# Mutating a minibinder against an acyl carrier protein

The binder covers a mostly helical surface on the polyketide-8 synthase acyl carrier protein from Actinomycetes, where acidic side chains lie around and among nonpolar ones.

Target sequence: MAEITDDIRERVKKIVCDILEVEPAELTETTVYTEEFGADSLAVIEILTALEDTLDVSIDQAEAPRMVSLAGIYDVLAEA

Starting binder, 94 residues: PSKEETKELTWKYIKQARRASNKYKGVPEVKSAFDSVNYLLLLAARGLKVDVNDWKIARNKVVAVAGLLTPEDKDIAANILAFLPYVIEEQAKQ

Here is the predicted structure of the unmutated complex.
């Protein structure tokens, strides 16, 4: 169990924005970026993989459907 | 290339394949080819072993669409394909 720090939240947002090629101001915690920006399932897998590598965590690929917003990502990371 | 260089190049080519897929989203066969390479590189980046036949299928898809690419994108595709044997070799050591 790990509490999600402000540092982790900032790093997650930067990774997601970089992969989606969107400005941080366009992405809120509840933005469903698969709906708002048309990100497909492959983009979500890329985000998952980048988070594993950057944060040195292991994320089950089955979590990908939950990782379609920052809020969803934070929930998944908090449960790891 | 070293293990560290292979990891760095894997992320470089993941990014290039994603950008190519987005650039050619109006040409489904090209988009599909780059998506296939992008996905296999992502599996490799996660430390998951990818069947050599899956690498060959992805390579063949890129070769099949090369004629639809700009000269610059042909070079990018060629660099990605030249890299794949090194990823395959690195996975074989695991």
């Amino acid at each position: 169990m790990a509490e999600i720090t402000d540092d982790i939240r900032e790093r997650v947002k930067k990774i997601v924005c970089d992969i989606l090629e969107v400005e941080p101001a366009e992405l809120t915690e509840t933005t469903v970026y698969t709906e708002e920006f048309g990100a497909d399932s492959l983009a979500v897998i890329e985000i998952l993989t980048a988070l594993e590598d950057t944060l040195d965590v292991s994320i089950d690929q089955a979590e990908a459907p939950r990782m379609v917003s920052l809020a969803g990502i934070y929930d998944v990371l908090a449960e790891a | 290339p070293s293990k560290e260089e292979t990891k760095e190049l894997t992320w470089k080519y993941i990014k290039q394949a994603r950008r190519a897929s987005n650039k050619y989203k109006g040409v489904p066969e090209v988009k599909s080819a780059f998506d296939s390479v992008n996905y296999l590189l992502l599996l490799a980046a996660r430390g998951l072993k990818v069947d050599v036949n899956d690498w060959k299928i992805a390579r063949n898809k890129v070769v099949a669409v090369a004629g639809l690419l700009t000269p610059e994108d042909k070079d990018i595709a060629a660099n990605i394909l030249a890299f794949l044997p090194y990823v395959i070799e690195e996975q074989a050591k695991q």

From the binder's first helix, K7, R18 and R19 form salt bridges to the target, while W11 and I14 rest against its surface. From the second helix, K31 and R46 form salt bridges, and D35, N38, Y39 and L42 provide packing.

Every structure and binding outcome here comes from computation, and none is measured. Each design mutates the incumbent, the best binder so far, and is compared with it.

## Design 1: I14K

Problem: Would I14K change predicted binding to the target?

Solution: Yes, it is predicted to be far weaker. Binder I14, in the first helix, lies against target E46. Lysine could in principle pair with that glutamate, but the variant has no reliable bound arrangement, suggesting that nonpolar packing suits this spot better.

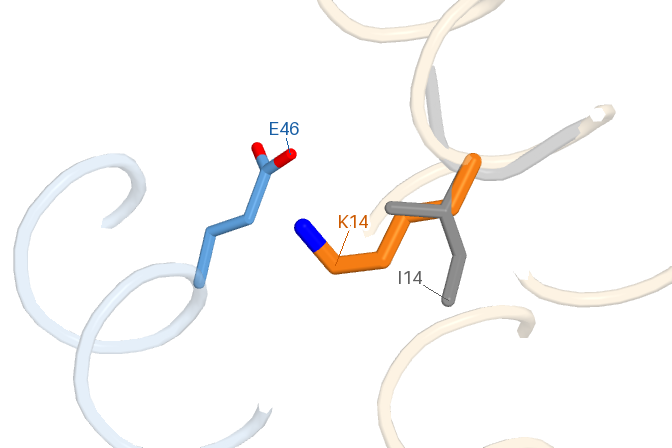
I14K is overlaid on the earlier design's pose, with the old side chain in gray, the new one in orange and target E46 in blue. These views use one predicted model apiece and draw its polar contacts as dashes; the text counts only contacts that most of the models share.

## Design 2: W11R

Problem: Is the W11R variant predicted to bind more strongly?

Solution: No, it is predicted to bind far more weakly. Binder W11 covers target T49 and A50, and with arginine the binder cannot be placed with confidence. A flexible, charged chain is probably a poor cover for these small residues.

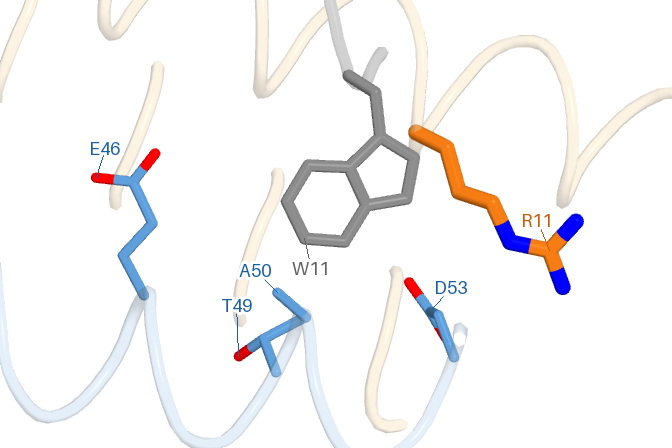
W11R is shown with target E46, T49, A50 and D53.

## Design 3: L48K

Problem: True or false: with L48K, predicted binding falls below the incumbent's.

Solution: False; predicted binding improves, and L48K is carried forward. Binder position 48 lies in a loop, where neither leucine nor lysine keeps in touch with the target. Extra positive charge may suit an acidic partner, but the contacts do not explain the gain.

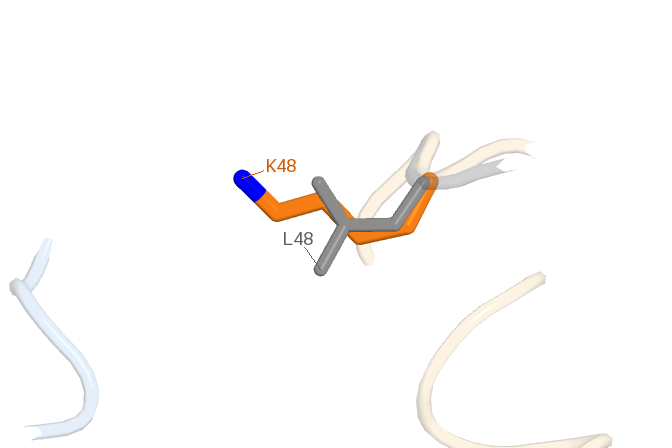
L48K is shown with no target residue close enough to draw.

## Design 4: Y39E

Problem: Does Y39E improve modelled binding?

Solution: No, it makes modelled binding much worse. Binder Y39, in the second helix, leans on target L42, and the glutamate variant yields no dependable complex. Lost packing or added negative charge may be more than this incumbent can absorb.

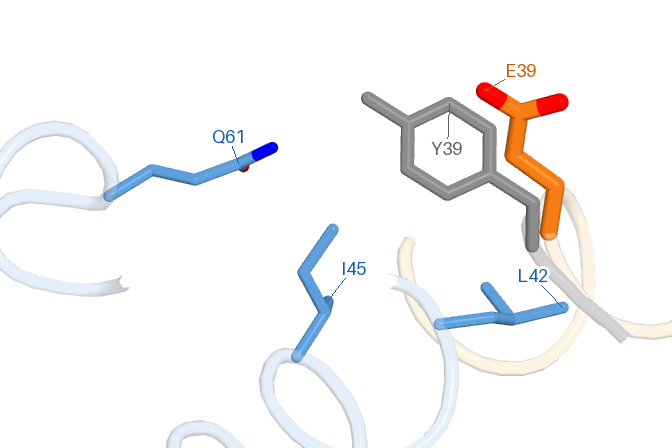
Y39E is overlaid on the earlier pose beside target L42, I45 and Q61.

## Design 5: L42I

Problem: Is predicted binding lost with L42I?

Solution: Yes, it declines sharply in the prediction. In the incumbent's second helix, L42 sits against target E46 and T49, whereas isoleucine leaves the docking uncertain. The two side chains match in size and are both nonpolar, so the position of the branch probably matters.

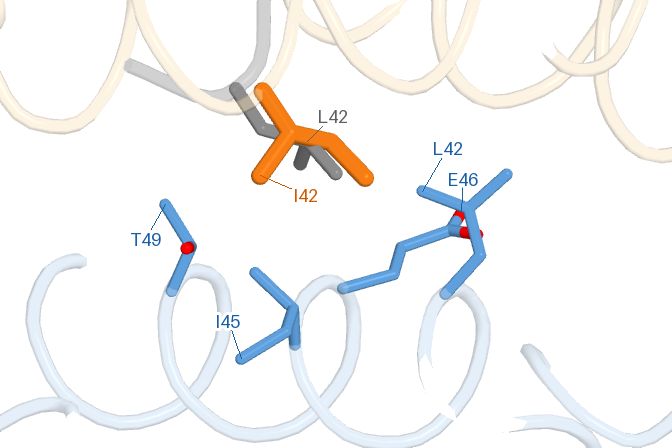
Binder mutation L42I is shown with target L42, I45, E46 and T49.

## Design 6: R18K

Problem: What is the predicted consequence of R18K for binding?

Solution: Decline. The predicted loss is large. Binder R18 hydrogen-bonds to the backbone of target I19, rests against target I19 and E46, and forms salt bridges with target E21 and E46. Lysine keeps the charge but gives no trustworthy placement, perhaps because its amine cannot span the partners that arginine's broad guanidinium group reaches.

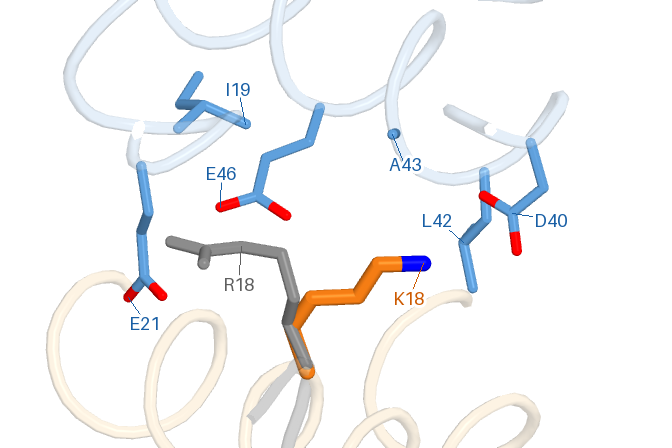
R18K is overlaid on the earlier pose among target residues including I19, E21 and E46.

## Design 7: W11F

Problem: Would W11F be expected to bind any differently from the incumbent?

Solution: Yes, it is expected to bind much more weakly. Phenylalanine remains aromatic, yet no convincing complex emerges. In this incumbent, the larger tryptophan ring over target T49 and A50 may help hold the binder in place.

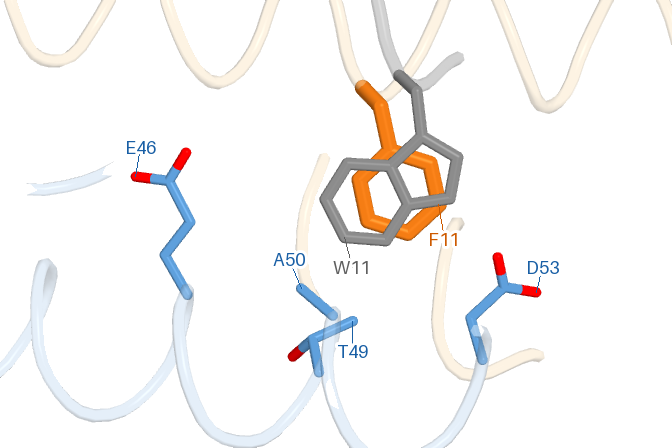
W11F is shown with target E46, T49, A50 and D53.

## Design 8: L43N

Problem: Is the L43N variant predicted to bind more strongly?

Solution: No, its predicted binding is far weaker. Binder L43 has no lasting target contact, so the contacts do not explain why docking becomes uncertain. Asparagine is polar and a poor helix former, and may unsettle the second helix or its packing within the binder.

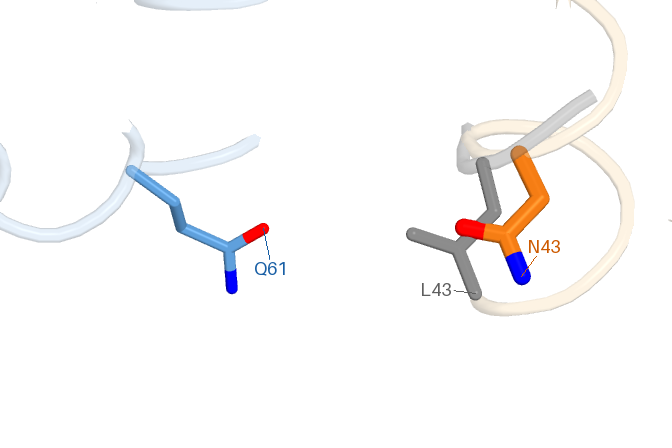
L43N is overlaid on the earlier pose near target Q61.

## Design 9: R19N

Problem: True or false: R19N is predicted to bind less well than the incumbent.

Solution: True, predicted binding is weaker. Binder R19 forms a salt bridge with E21 in a target loop. The shorter, neutral asparagine only grazes that glutamate, and the missing charge pair is the likely cost.

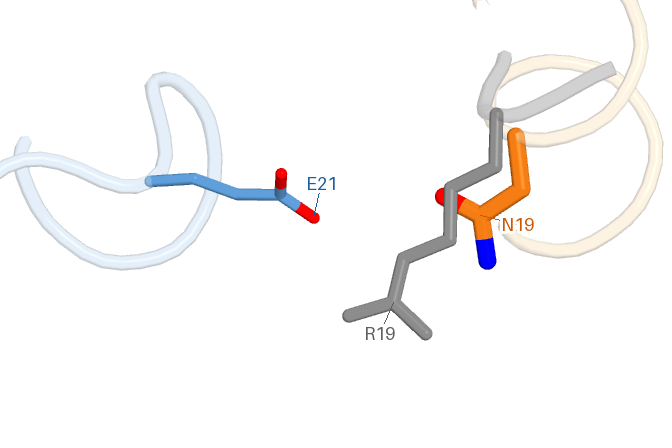
R19N is shown with target E21.

## Design 10: L42Y

Problem: Does L42Y improve computed binding?

Solution: No, computed binding is much worse. Replacing the leucine that meets target E46 and T49 leaves no well-defined complex. Tyrosine may be too bulky, which, together with L42I, points to a need for a particular shape.

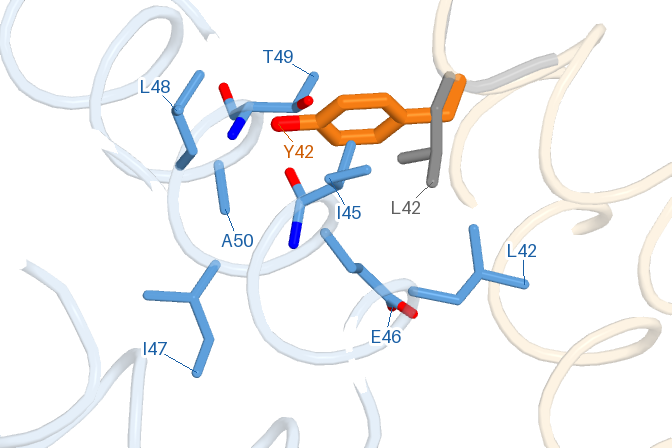
L42Y is overlaid on the earlier pose among target residues including I45, E46 and T49.

## Design 11: L42E

Problem: Is modelled binding lost with L42E?

Solution: Yes, modelled binding drops steeply, and the binder's placement is unresolved. Glutamate would replace nonpolar packing with a negative charge beside target E46. A differently branched, an aromatic and an acidic side chain have now all fared far worse than leucine here.

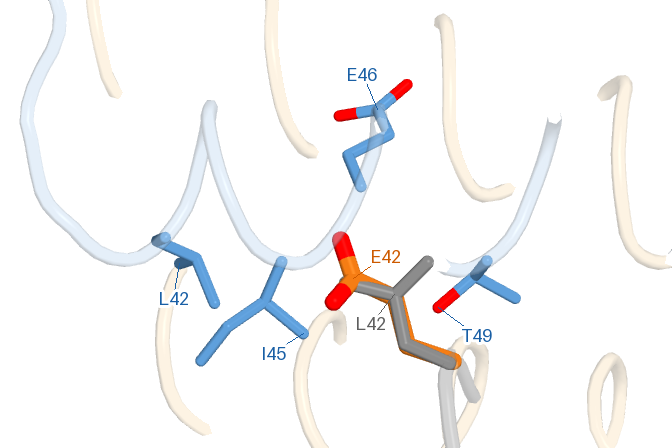
Binder mutation L42E is overlaid on the earlier pose beside target L42, I45, E46 and T49.

## Design 12: N38R

Problem: What verdict describes the predicted effect of N38R on binding?

Solution: Improvement. Binder N38, in the second helix, rests on target L42. Arginine keeps that contact and adds salt bridges to target D40 and E46. Its long stem and charged tip seem well matched to a leucine flanked by acids. The incumbent becomes N38R/L48K.

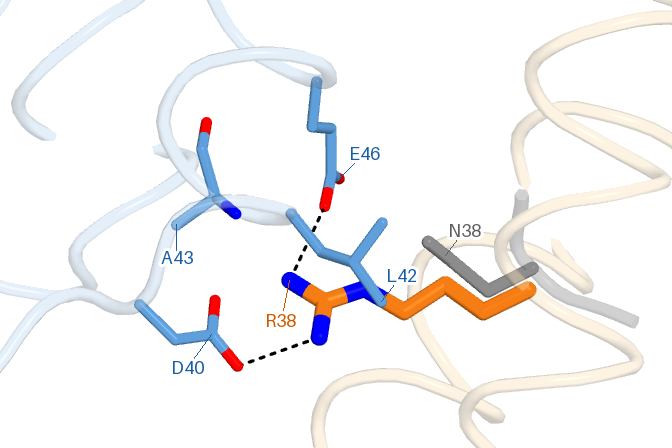
N38R is shown with target D40, L42, A43 and E46.

## Design 13: R18K

Problem: Would R18K change the predicted binding of the N38R/L48K incumbent?

Solution: Yes, it is predicted to be far weaker. Binder K18 retains the hydrogen bond to the target I19 backbone, along with the packing and salt bridge at target E46. It loses the packing against target I19 and the bridge to target E21. Elsewhere, binder I14 loses contact with target E46, while binder L42 picks up target I45. Charge alone again seems unable to replace arginine's reach.

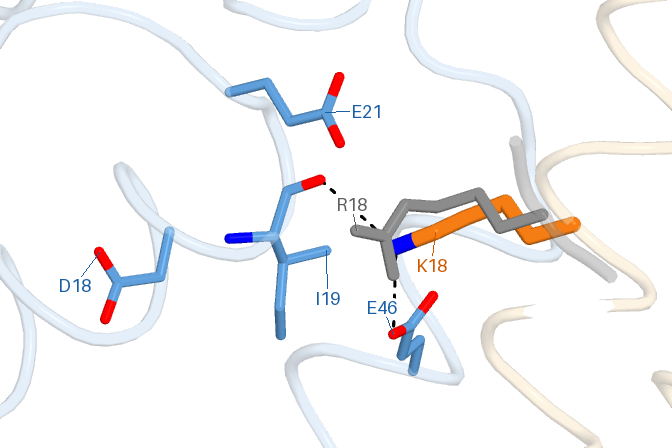
R18K is shown with target D18, I19, E21 and E46.

## Design 14: Y39E

Problem: Is Y39E predicted to strengthen binding when added to N38R/L48K?

Solution: Yes, predicted binding is stronger, and the incumbent becomes N38R/Y39E/L48K. The contacts do not explain why. Binder E39 only brushes target L42, where tyrosine packs; binder R38 loses its bridge to target E46; and binder L42 loses its packing against target T49.

The only sequence difference from design 4 is N38R, so the effect of Y39E depends on that neighbor. One possibility is that the arginine offsets the new negative charge.

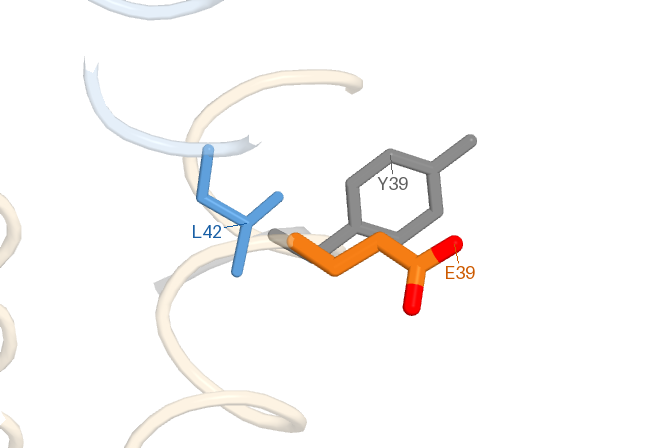
Y39E is shown with target L42.

## Design 15: W11F

Problem: True or false: with W11F, the N38R/Y39E/L48K binder is no longer predicted to bind as well.

Solution: False; predicted binding is about the same, and the incumbent keeps W11. Binder F11 still covers target T49 and A50 and also touches target D53. Meanwhile, binder R19 stops packing against target E21, and binder K31 loses its bridge to target D40. Compared with design 7, the addition of N38R/Y39E seems to make the smaller ring tolerable, though neither mutation can be credited alone.

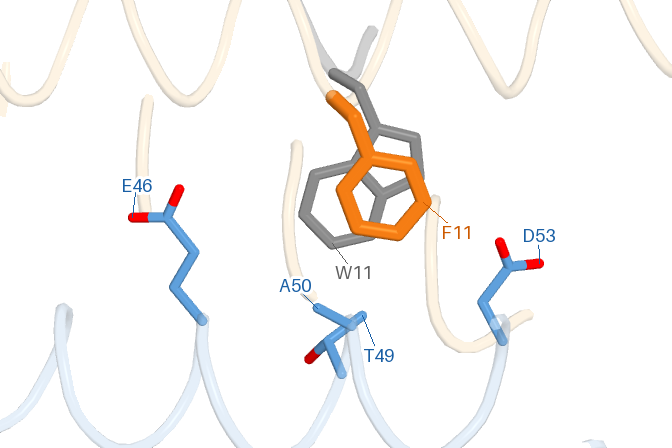
W11F is shown beside target E46, T49, A50 and D53.

## Design 16: R18N

Problem: Does R18N improve predicted binding?

Solution: No, predicted binding is far worse, with no reliable docking. Asparagine has neither arginine's length nor its charge, so it probably cannot link target I19, E21 and E46. With lysine also faring badly, the guanidinium group looks important.

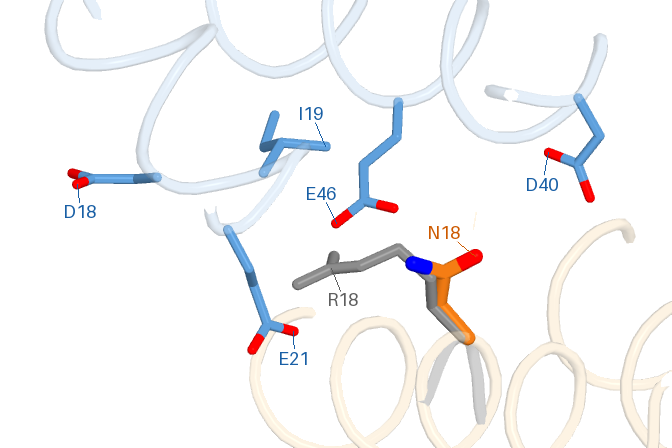
R18N is overlaid on the earlier pose beside target D18, I19, E21, D40 and E46.

## Design 17: R19A

Problem: Is computed binding lost with R19A?

Solution: Yes, computed binding falls greatly. Binder R19 both lies against target E21 and pairs with its charge, while alanine makes no consistent contact. Binder R38 regains its bridge to target E46 and binder L42 its packing against target T49, but these apparently do not compensate. As with R19N, leaving this charge pair unmade seems costly.

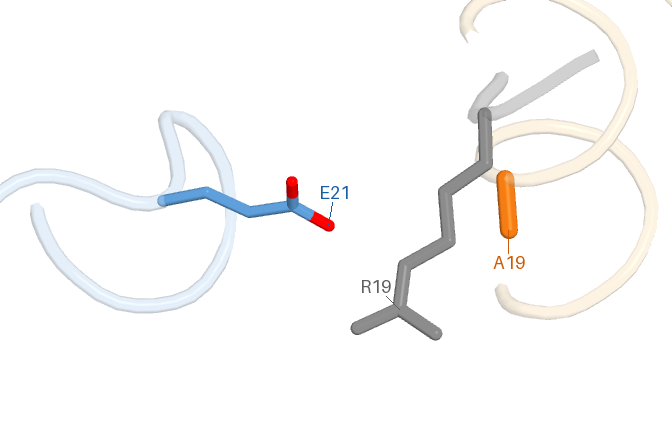
R19A is shown with target E21.

## Design 18: P85A

Problem: How does P85A affect predicted binding?

Solution: Improvement. P85A joins the incumbent. Binder position 85 is in the fourth helix, and neither residue holds a contact with the target, so the interface offers no direct explanation. Proline interrupts helical hydrogen bonding while alanine favors helices, so the mutation may steady the fold.

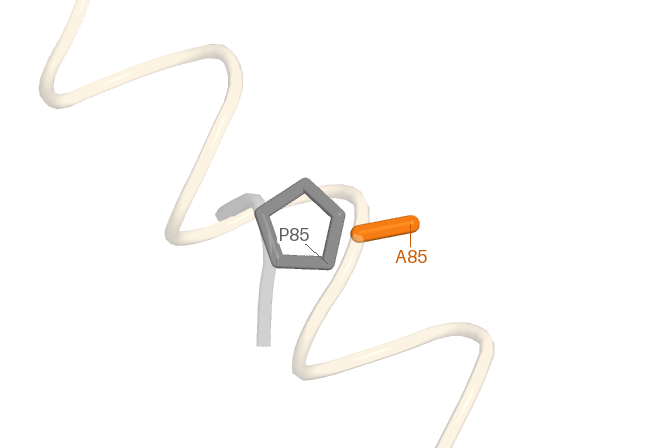
P85A is shown with no target residue near enough to draw.

## The overall best design: N38R/Y39E/L48K/P85A

Final sequence: PSKEETKELTWKYIKQARRASNKYKGVPEVKSAFDSVRELLLLAARGKKVDVNDWKIARNKVVAVAGLLTPEDKDIAANILAFLAYVIEEQAKQ

This design is predicted to bind far better than the starting binder, and its interface is modelled with confidence.

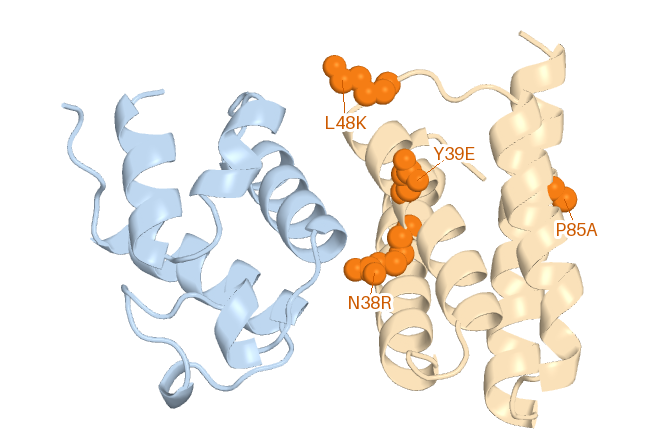
The whole final complex shows the target in pale blue and the binder in pale orange, with the N38R/Y39E/L48K/P85A side chains as orange spheres.

## What this target wants from a binder

The predictions favor arginines facing the target's acids. Binder R18 links target I19, E21 and E46, binder R19 pairs with target E21, and binder R38 rests on target L42 while pairing with target D40. Binder K7, K31 and R46 also form salt bridges, to target D53, D40 and E52 respectively, though no mutation tests them.

For packing, the predictions favor leucine at binder position 42, isoleucine over lysine at 14, and an aromatic ring at 11, where tryptophan is the safer choice. At binder positions with no regular target contact, they favor leucine at 43, lysine at 48 and alanine at 85. Glutamate at 39 is favored only alongside R38.

The predictions argue against shortening binder R18 or R19, even with the charge kept at 18. They also disfavor a positive charge at 11 or 14, asparagine at 43, and a different branch, a ring or an acid in place of binder L42.